# Substitutions in a nanobody designed against a baseplate protein J-like domain

The target is a baseplate protein J-like domain-containing protein from a marine sediment metagenome.

Target sequence: MADRRAFMAYDIENQIADTEGKTAGKIYEKIIDITSAEIKLLVTAPKLLVDAPGTKKVLEFVSAVLYIDYNSTTYDTNTSLTVQTVTGNTALSGAVTGTNFLHKTADAYTVMAPLGTAAGVVTDVNDGLELVAIGIPATGNSPMKIKIAYRIHDFN

Starting nanobody, numbered sequentially along the chain: EVQLLESGGGEVQPGGSLRLSCAASGFTIEGANMSWYRQAPGKQREWVSTILRDGELVYAESVKGRFTISRDNAKNTLYLQMSSLRAEDTAVYYCAAAQDNPDLKIALLYWGQGTLVTVKP

A model of the two together, with the target as the first chain:
């Protein structure tokens, strides 16, 4: 007996032709390129990742994969990164510490997981997602990419 | 006590120029990310430009080639030279400082009160 929920999960690519209502639960992905100068700005000018989805909609942060394209000089250790809401400045991801990412001295990948099971992975209504640093990355010159996975929810 | 005091705002014609200043006290600007932001009526505050603590200059795309950020470390003062001004540059302009706090292992953000720039249509 086929479980309809399991069938829907395996048939994601075949659901593309039906974009109304039946895309509920679809995971969207974006890749954002972030320059070394932008990395150094993240505390003062967070980087927009996903625009607010419109009235009566919320975003769910699912996960992200961060890629550092090492150049020649690493960033300092005060460089933890999180994904937060644009307007509310609410953290939705766990922190990626500098030791695990920006402080690397070679090309590296790391996963950015959602913050917890209930409290911090969905935005307020019509709010976006952005990347922020909690310290000021300095001296480094490596660019990065972030591949962010998210869902859009509309309860009306 | 950290204070940031903006000045130099005013009314200009399109295509005109204006120079904003931000006098800082209570800290040394050389070691901080020093920024300009602006907020037009009914809009969210928008980042304009930063001089990073390592001296690198960064600009929002909307102002590249028209605005120049600089600082005078001896006067502890940040500047924004604005040229080729347009109506969409009308906003309250804010000076901001981001400074690491090693005890808290975070950056602290300080804001000035703003200076109004009006570009007449």

Every structure described here, and every gain, loss or lack of change in binding, is computed rather than measured.

## The binder loops facing target Lys40 and Ile136

Q: Trial 1 combines V58W, D100I and A107L. Binder Val58 rests on target Ala37 and Leu41, while Asp100 touches target Ile136 and hydrogen-bonds to its backbone. Binder Ala107 lies against target Val43, Gly135 and Ile136 and shares a backbone hydrogen bond with Ile134. What do these hydrophobic replacements do?

A: Predicted affinity falls sharply, and no reliable binding position emerges. Crowding or the loss of the polar group at position 100 could be responsible. The starting design remains the current lead.

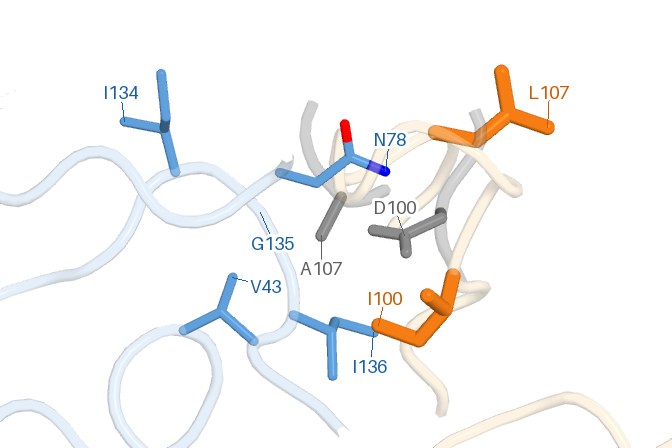
A107L and D100I are overlaid on the earlier pose near target Val43, Ile134 and Ile136, with old side chains gray, new ones orange and target residues blue. Dashes in these pictures mark polar contacts in a single prediction; a bond that most other predictions lack is treated as absent in the text.

Q: In trial 2, S35H and Q99Y replace binder residues that only graze target Thr44 and Ile136, respectively. How does the design respond?

A: The modelled interaction gets much weaker, leaving the binder's placement uncertain. A light contact need not mean there is room for a ring, though either substitution could be at fault.

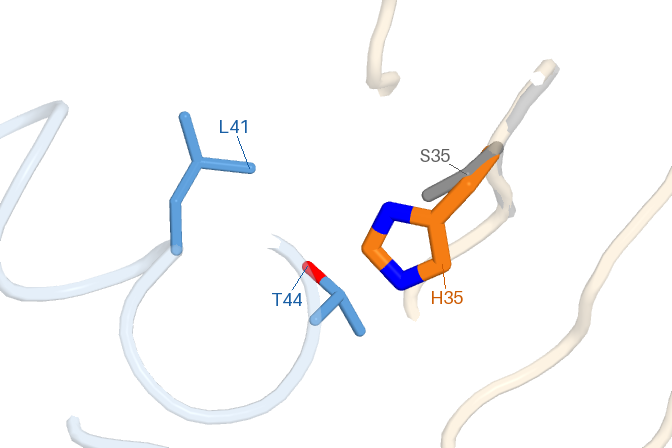
S35H is superimposed on the earlier pose beside target Leu41 and Thr44.

Q: Binder Glu56, in CDR2, forms a salt bridge with target Lys40. What happens when trial 3 makes E56R alone?

A: This variant is expected to be a far weaker binder, and it has no dependable modelled complex. Arginine removes an attraction and puts a positive charge near the lysine, so repulsion is a likely cause.

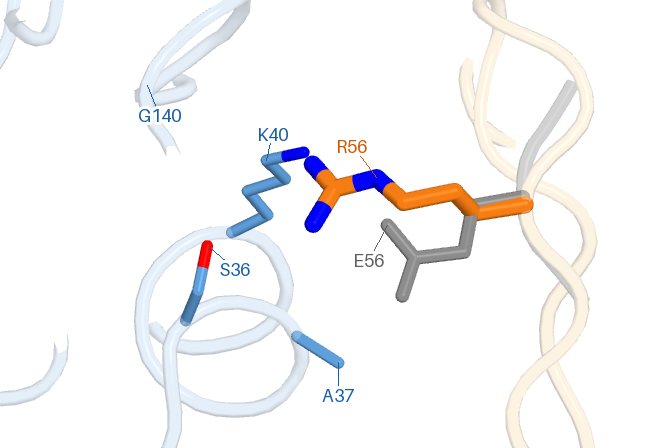
E56R is laid onto the earlier pose near target Ser36, Ala37, Lys40 and Gly140.

Q: Trial 4 changes CDR2 with L52F, R53W and D54S. Binder Leu52 sits against target Lys40 and Leu41, Arg53 pairs with target Asp76 and touches Ile136, and Asp54 forms a salt bridge with target Lys40. What is the effect?

A: Predicted binding is greatly reduced, and the new contacts cannot be assigned with confidence. Removing two salt bridges while adding two bulky rings plausibly upsets both charge pairing and fit.

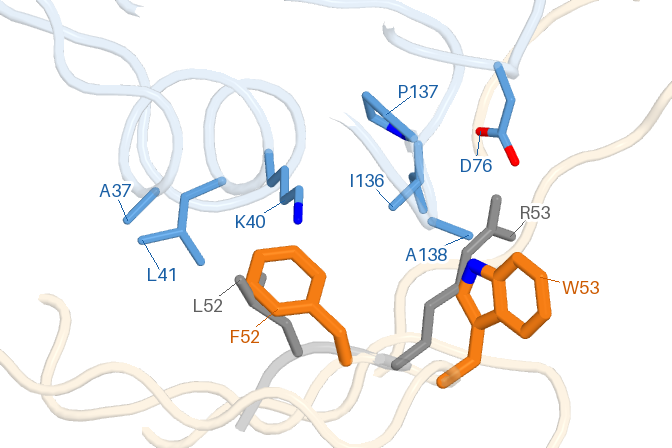
L52F and R53W appear with target residues including Lys40, Leu41, Asp76 and Ile136.

Q: Trial 5 introduces E56Y and I106Y. Binder Glu56 pairs with target Lys40, and Ile106 brushes target Ile134. How do two tyrosines fare?

A: Predicted affinity falls steeply, with no trustworthy pose to inspect. The missing negative charge or a poorly accommodated ring might explain it. The starting design is still the current lead.

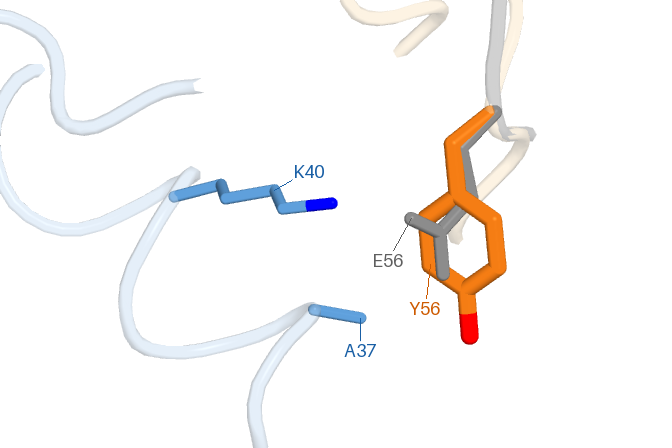
E56Y is shown on the earlier pose next to target Ala37 and Lys40.

Q: Trial 6 pairs N33L with D100N. Both binder residues touch target Ile136. Asn33, in CDR1, hydrogen-bonds to the backbone of target Lys40, and Asp100, in CDR3, to that of Ile136. What follows?

A: Predicted binding is improved, and this variant becomes the current lead. Leu33 gives up the hydrogen bond but nestles against target Thr44 and Ile136, while Asn100 keeps the contacts aspartate made. Elsewhere, binder Leu52 reaches target Ala37, and Arg53 gains a hydrogen bond to the target Ile136 backbone and contact with Ala138. Binder Glu56 loses its salt bridge, which suggests that this pairing is dispensable. Leucine probably suits the nonpolar groups of threonine and isoleucine, but neither substitution can be credited alone.

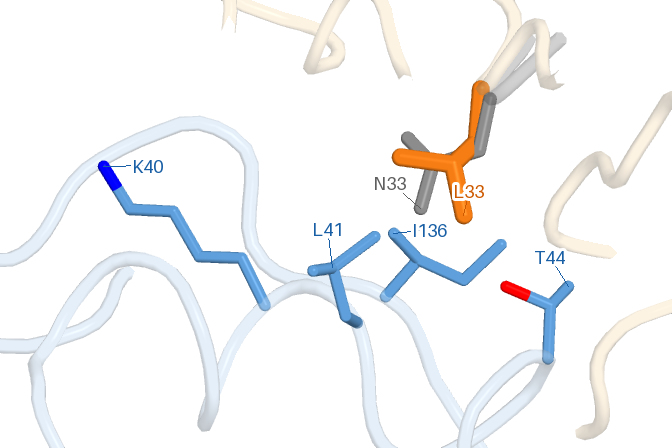
N33L is shown among target Lys40, Leu41, Thr44 and Ile136.

Q: Trial 7 makes R53Y, D54F and I106Q. Binder Arg53 now touches target Ile136 and Ala138 and hydrogen-bonds to the Ile136 backbone. Asp54 pairs with target Lys40, and Ile106 rests on target Ile134. Which way does the prediction move?

A: The modelled interaction gets weaker, so the current lead stays. Tyr53 lies along target Ile136, Pro137 and Ala138, Phe54 meets target Ala138 and Thr139, and Gln106 still touches target Ile134. The aromatic packing apparently does not repay the lost hydrogen bond and salt bridge, although glutamine may also contribute.

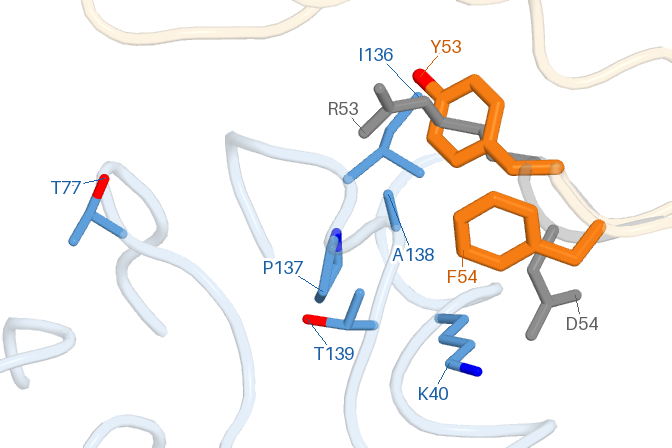
R53Y and D54F are drawn with target residues including Lys40, Ile136, Pro137, Ala138 and Thr139.

## The surface around target Thr44 and Ile136

Q: Trial 8 brings together L33P, R53K and N100G. Binder Leu33 contacts target Thr44 and Ile136, while Arg53 and Asn100 both hydrogen-bond to the target Ile136 backbone. What is the result?

A: A much weaker binder is expected, with no convincing docked arrangement. Glycine has no side chain to make the hydrogen bond, lysine is shorter than arginine, and proline restricts the backbone. Any of these could loosen the hold around target Ile136.

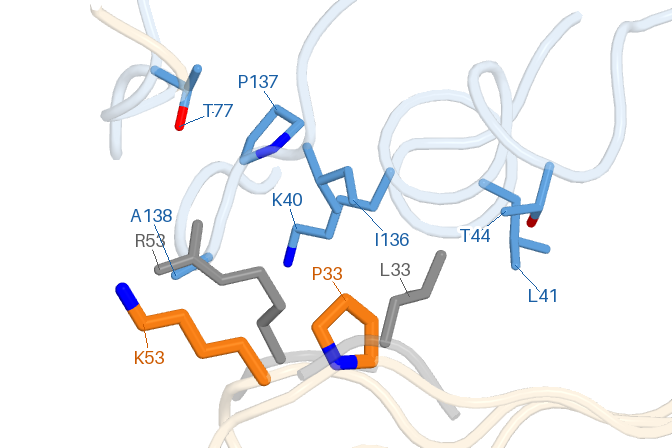
L33P and R53K are overlaid on the earlier pose near target Lys40, Thr44, Ile136 and Ala138.

Q: Binder Ala98 makes only glancing contact with target Thr44 and Ile136. What does A98L, the sole substitution in trial 9, do?

A: Predicted affinity falls a long way, and the binder can no longer be placed reliably. Leucine probably needs more room than this position offers, either against the target or within the nanobody itself.

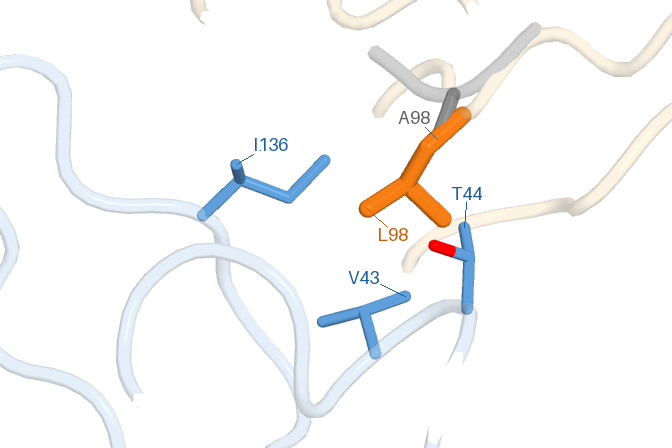
A98L is placed on the earlier pose beside target Val43, Thr44 and Ile136.

Q: Trial 10 tests N100V and A107M. Binder Asn100 hydrogen-bonds to the target Ile136 backbone, and Ala107 fits against target Val43 and Ile136 while bonding backbone to backbone with Ile134. How does the pair perform?

A: Predicted binding is severely reduced, and the geometry is uncertain. Valine cannot form a side-chain hydrogen bond, and methionine may push the paired backbones apart.

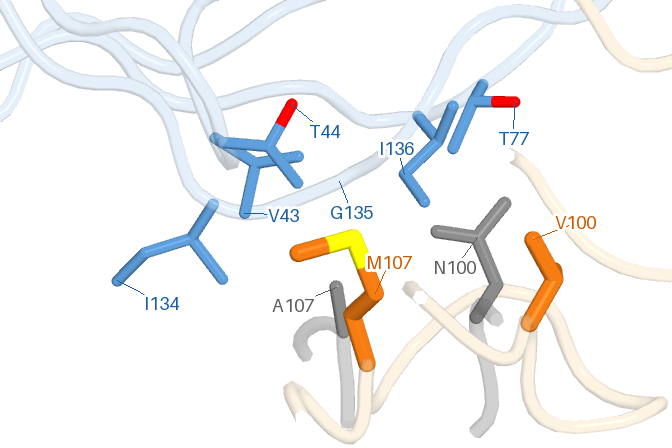
A107M and N100V appear near target Val43, Thr44, Ile134 and Ile136.

Q: Trial 11 combines L33N, A98F and I106Y. Binder Leu33 lies against target Thr44 and Ile136, Ala98 skims the same pair, and Ile106 contacts target Ile134. What comes of this set?

A: The modelled interaction gets far weaker and yields no credible pose. Phenylalanine may crowd position 98, as leucine seems to, but reversing the substitution at 33 or adding a ring at 106 could matter too.

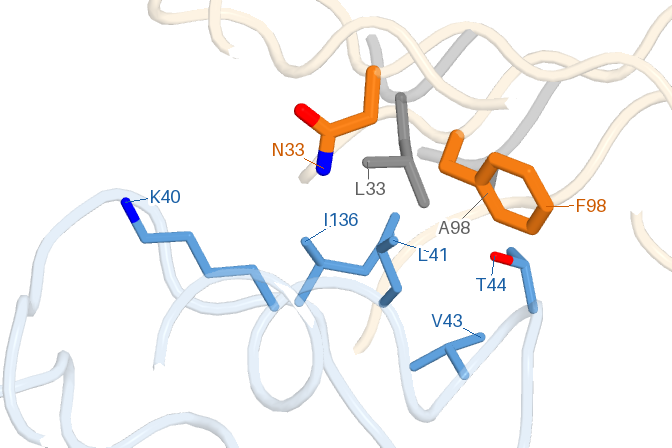
L33N and A98F are shown with target Lys40, Leu41, Val43, Thr44 and Ile136.

Q: In trial 12, L33D replaces the binder leucine touching target Thr44 and Ile136, and D54K replaces the aspartate paired with target Lys40. What do the altered charges do?

A: Predicted affinity falls heavily, and no contacts can be read with confidence. Aspartate likely suits the largely nonpolar patch poorly, and lysine may repel target Lys40. The trial 6 design remains the current lead.

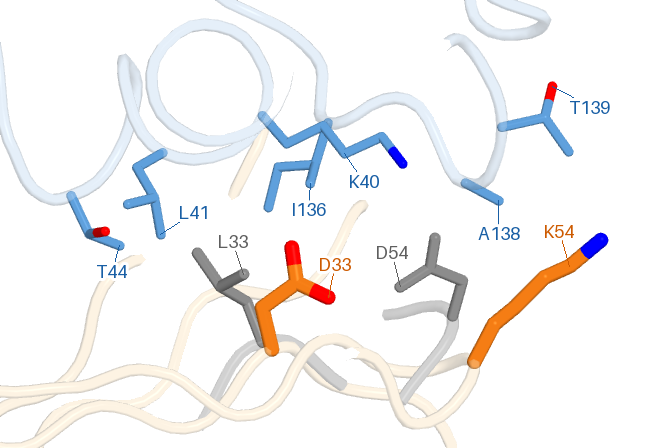
L33D and D54K are drawn near target Lys40, Thr44, Ile136 and Ala138.

## CDR3 along target Val43 and Ile134

Q: Binder Leu109 leans on target Thr44. What happens when trial 13 exchanges it for its isomer with L109I?

A: The variant is expected to be a stronger binder and takes over as the current lead. Ile109 keeps the contact with target Thr44 and adds one with Val43. Branching closer to the backbone seems to fit this helical surface better at the same side-chain size.

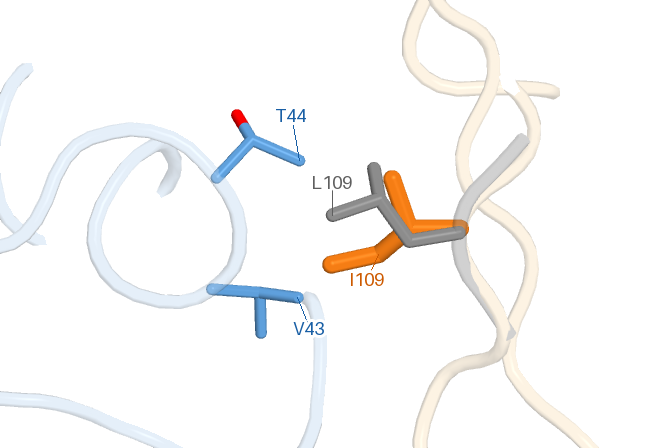
L109I is shown against target Val43 and Thr44.

Q: Trial 14 makes D103E, K105G and I106R. Binder Asp103 has no consistent target contact, Lys105 just reaches target Ile134, and Ile106 rests against it. How does this combination compare?

A: Predicted affinity rises, and all three substitutions enter the current lead. Glu103 makes no lasting contact, Gly105 grazes target Ile134, and Arg106 lies against it, perhaps using its hydrocarbon stem. The contacts are essentially the same and do not explain the gain.

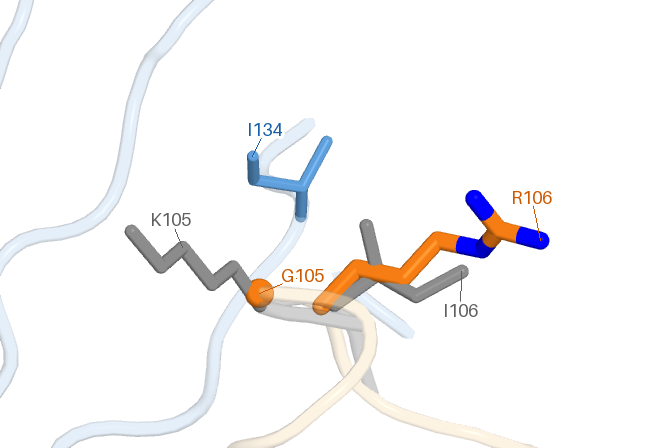
I106R and K105G appear beside target Ile134.

Q: Binder Asn101 makes no sustained contact with the target. What is the effect of N101S in trial 15?

A: Predicted binding is essentially unchanged, and the current lead keeps Asn101. Serine finds no regular partner on the target either, which probably explains why the exchange matters so little.

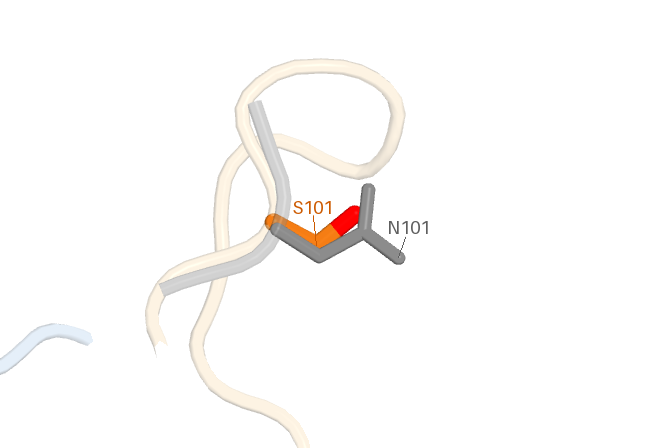
N101S is shown with no target residue near enough to draw.

Q: Trial 16 combines A98L, G105V and A107T. Binder Ala98 lightly touches target Thr44 and Ile136, and Gly105 brushes target Ile134. Ala107 contacts target Val43 and Ile136 and bonds to the Ile134 backbone. What is the outcome?

A: The modelled interaction gets much weaker, with no well-defined complex. A98L is damaging by itself in trial 9 and may suffice here, so the other substitutions cannot be judged separately.

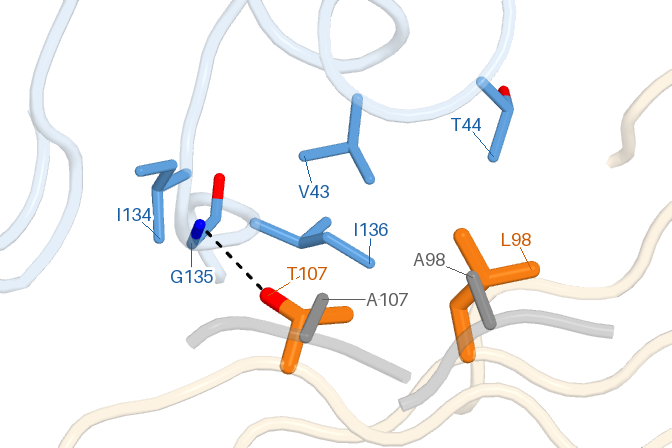
A107T and A98L are superimposed on the earlier pose near target Val43, Thr44, Ile134 and Ile136.

Q: Trial 17 introduces N100F and I109H. Binder Asn100 touches target Ile136 and hydrogen-bonds to its backbone, while Ile109 covers target Val43 and Thr44. How do rings fare at these positions?

A: Predicted binding is greatly reduced, and the current lead stands. Phe100 meets target Asn78 and Gly135 without the hydrogen bond, and His109 retains only target Val43. Binder Tyr37, Arg106 and Ala107 lose their packing against target Thr44, Ile134 and Val43, respectively, although Glu56 regains its salt bridge to target Lys40. The substitutions appear to shift the wider interface out of its close fit.

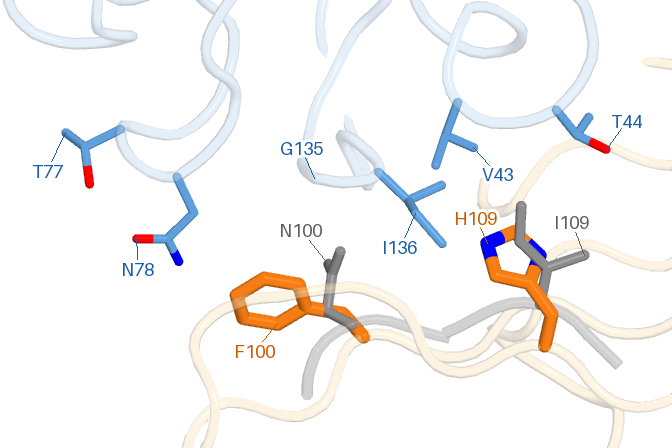
N100F and I109H are drawn with target residues including Val43, Thr44, Asn78, Gly135 and Ile136.

## The whole interface

The best design overall comes from trial 14 and carries N33L, D100N, D103E, K105G, I106R and L109I. It is expected to be a much stronger binder than the starting nanobody, and its interface is modelled with confidence.

Final sequence: EVQLLESGGGEVQPGGSLRLSCAASGFTIEGALMSWYRQAPGKQREWVSTILRDGELVYAESVKGRFTISRDNAKNTLYLQMSSLRAEDTAVYYCAAAQNNPELGRALIYWGQGTLVTVKP

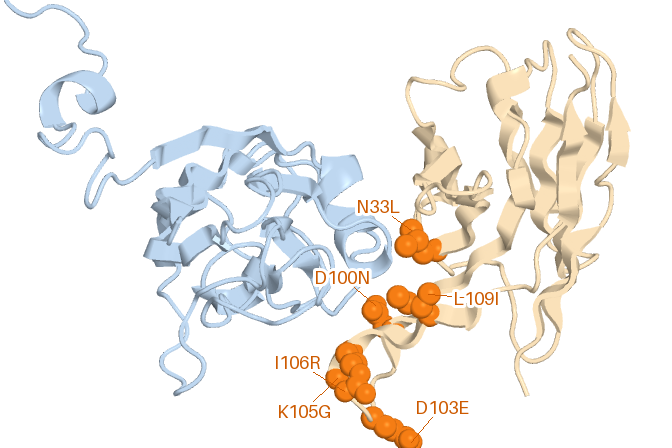
The whole final complex shows the target in pale blue and the binder in pale orange, with side chains that differ from the start as orange spheres.

The predictions favor closely fitted hydrophobic side chains on the target's helical surface. Binder Leu33 spans target Thr44 and the loop residue Ile136, and Ile109 covers target Val43 and Thr44. Binder Trp47, Thr50, Leu52 and Val58 gather around target Leu41, while Tyr37 hydrogen-bonds to target Thr44. Binder positions 37, 47 and 50 are never varied, so their value is inferred from contacts alone.

Along the target loop from Ile134 to Ala138, the favored designs hydrogen-bond to the backbone through binder Arg53, Asn100 and the main chain of a small Ala107. They also keep an acidic Asp54 opposite target Lys40, and either isoleucine or arginine at binder position 106 can lie against target Ile134.

The clearest things to avoid, each tested alone, are arginine at binder position 56 and a side chain as large as leucine at 98. Combined substitutions also argue, less directly, against a charge at 33, removing the acid at 54, hydrophobic replacements at 100 and enlarging 107. Every variant that adds an aromatic ring has lower predicted affinity, so on this surface the predictions favor modest changes of shape that preserve the hydrogen bonds to the target loop.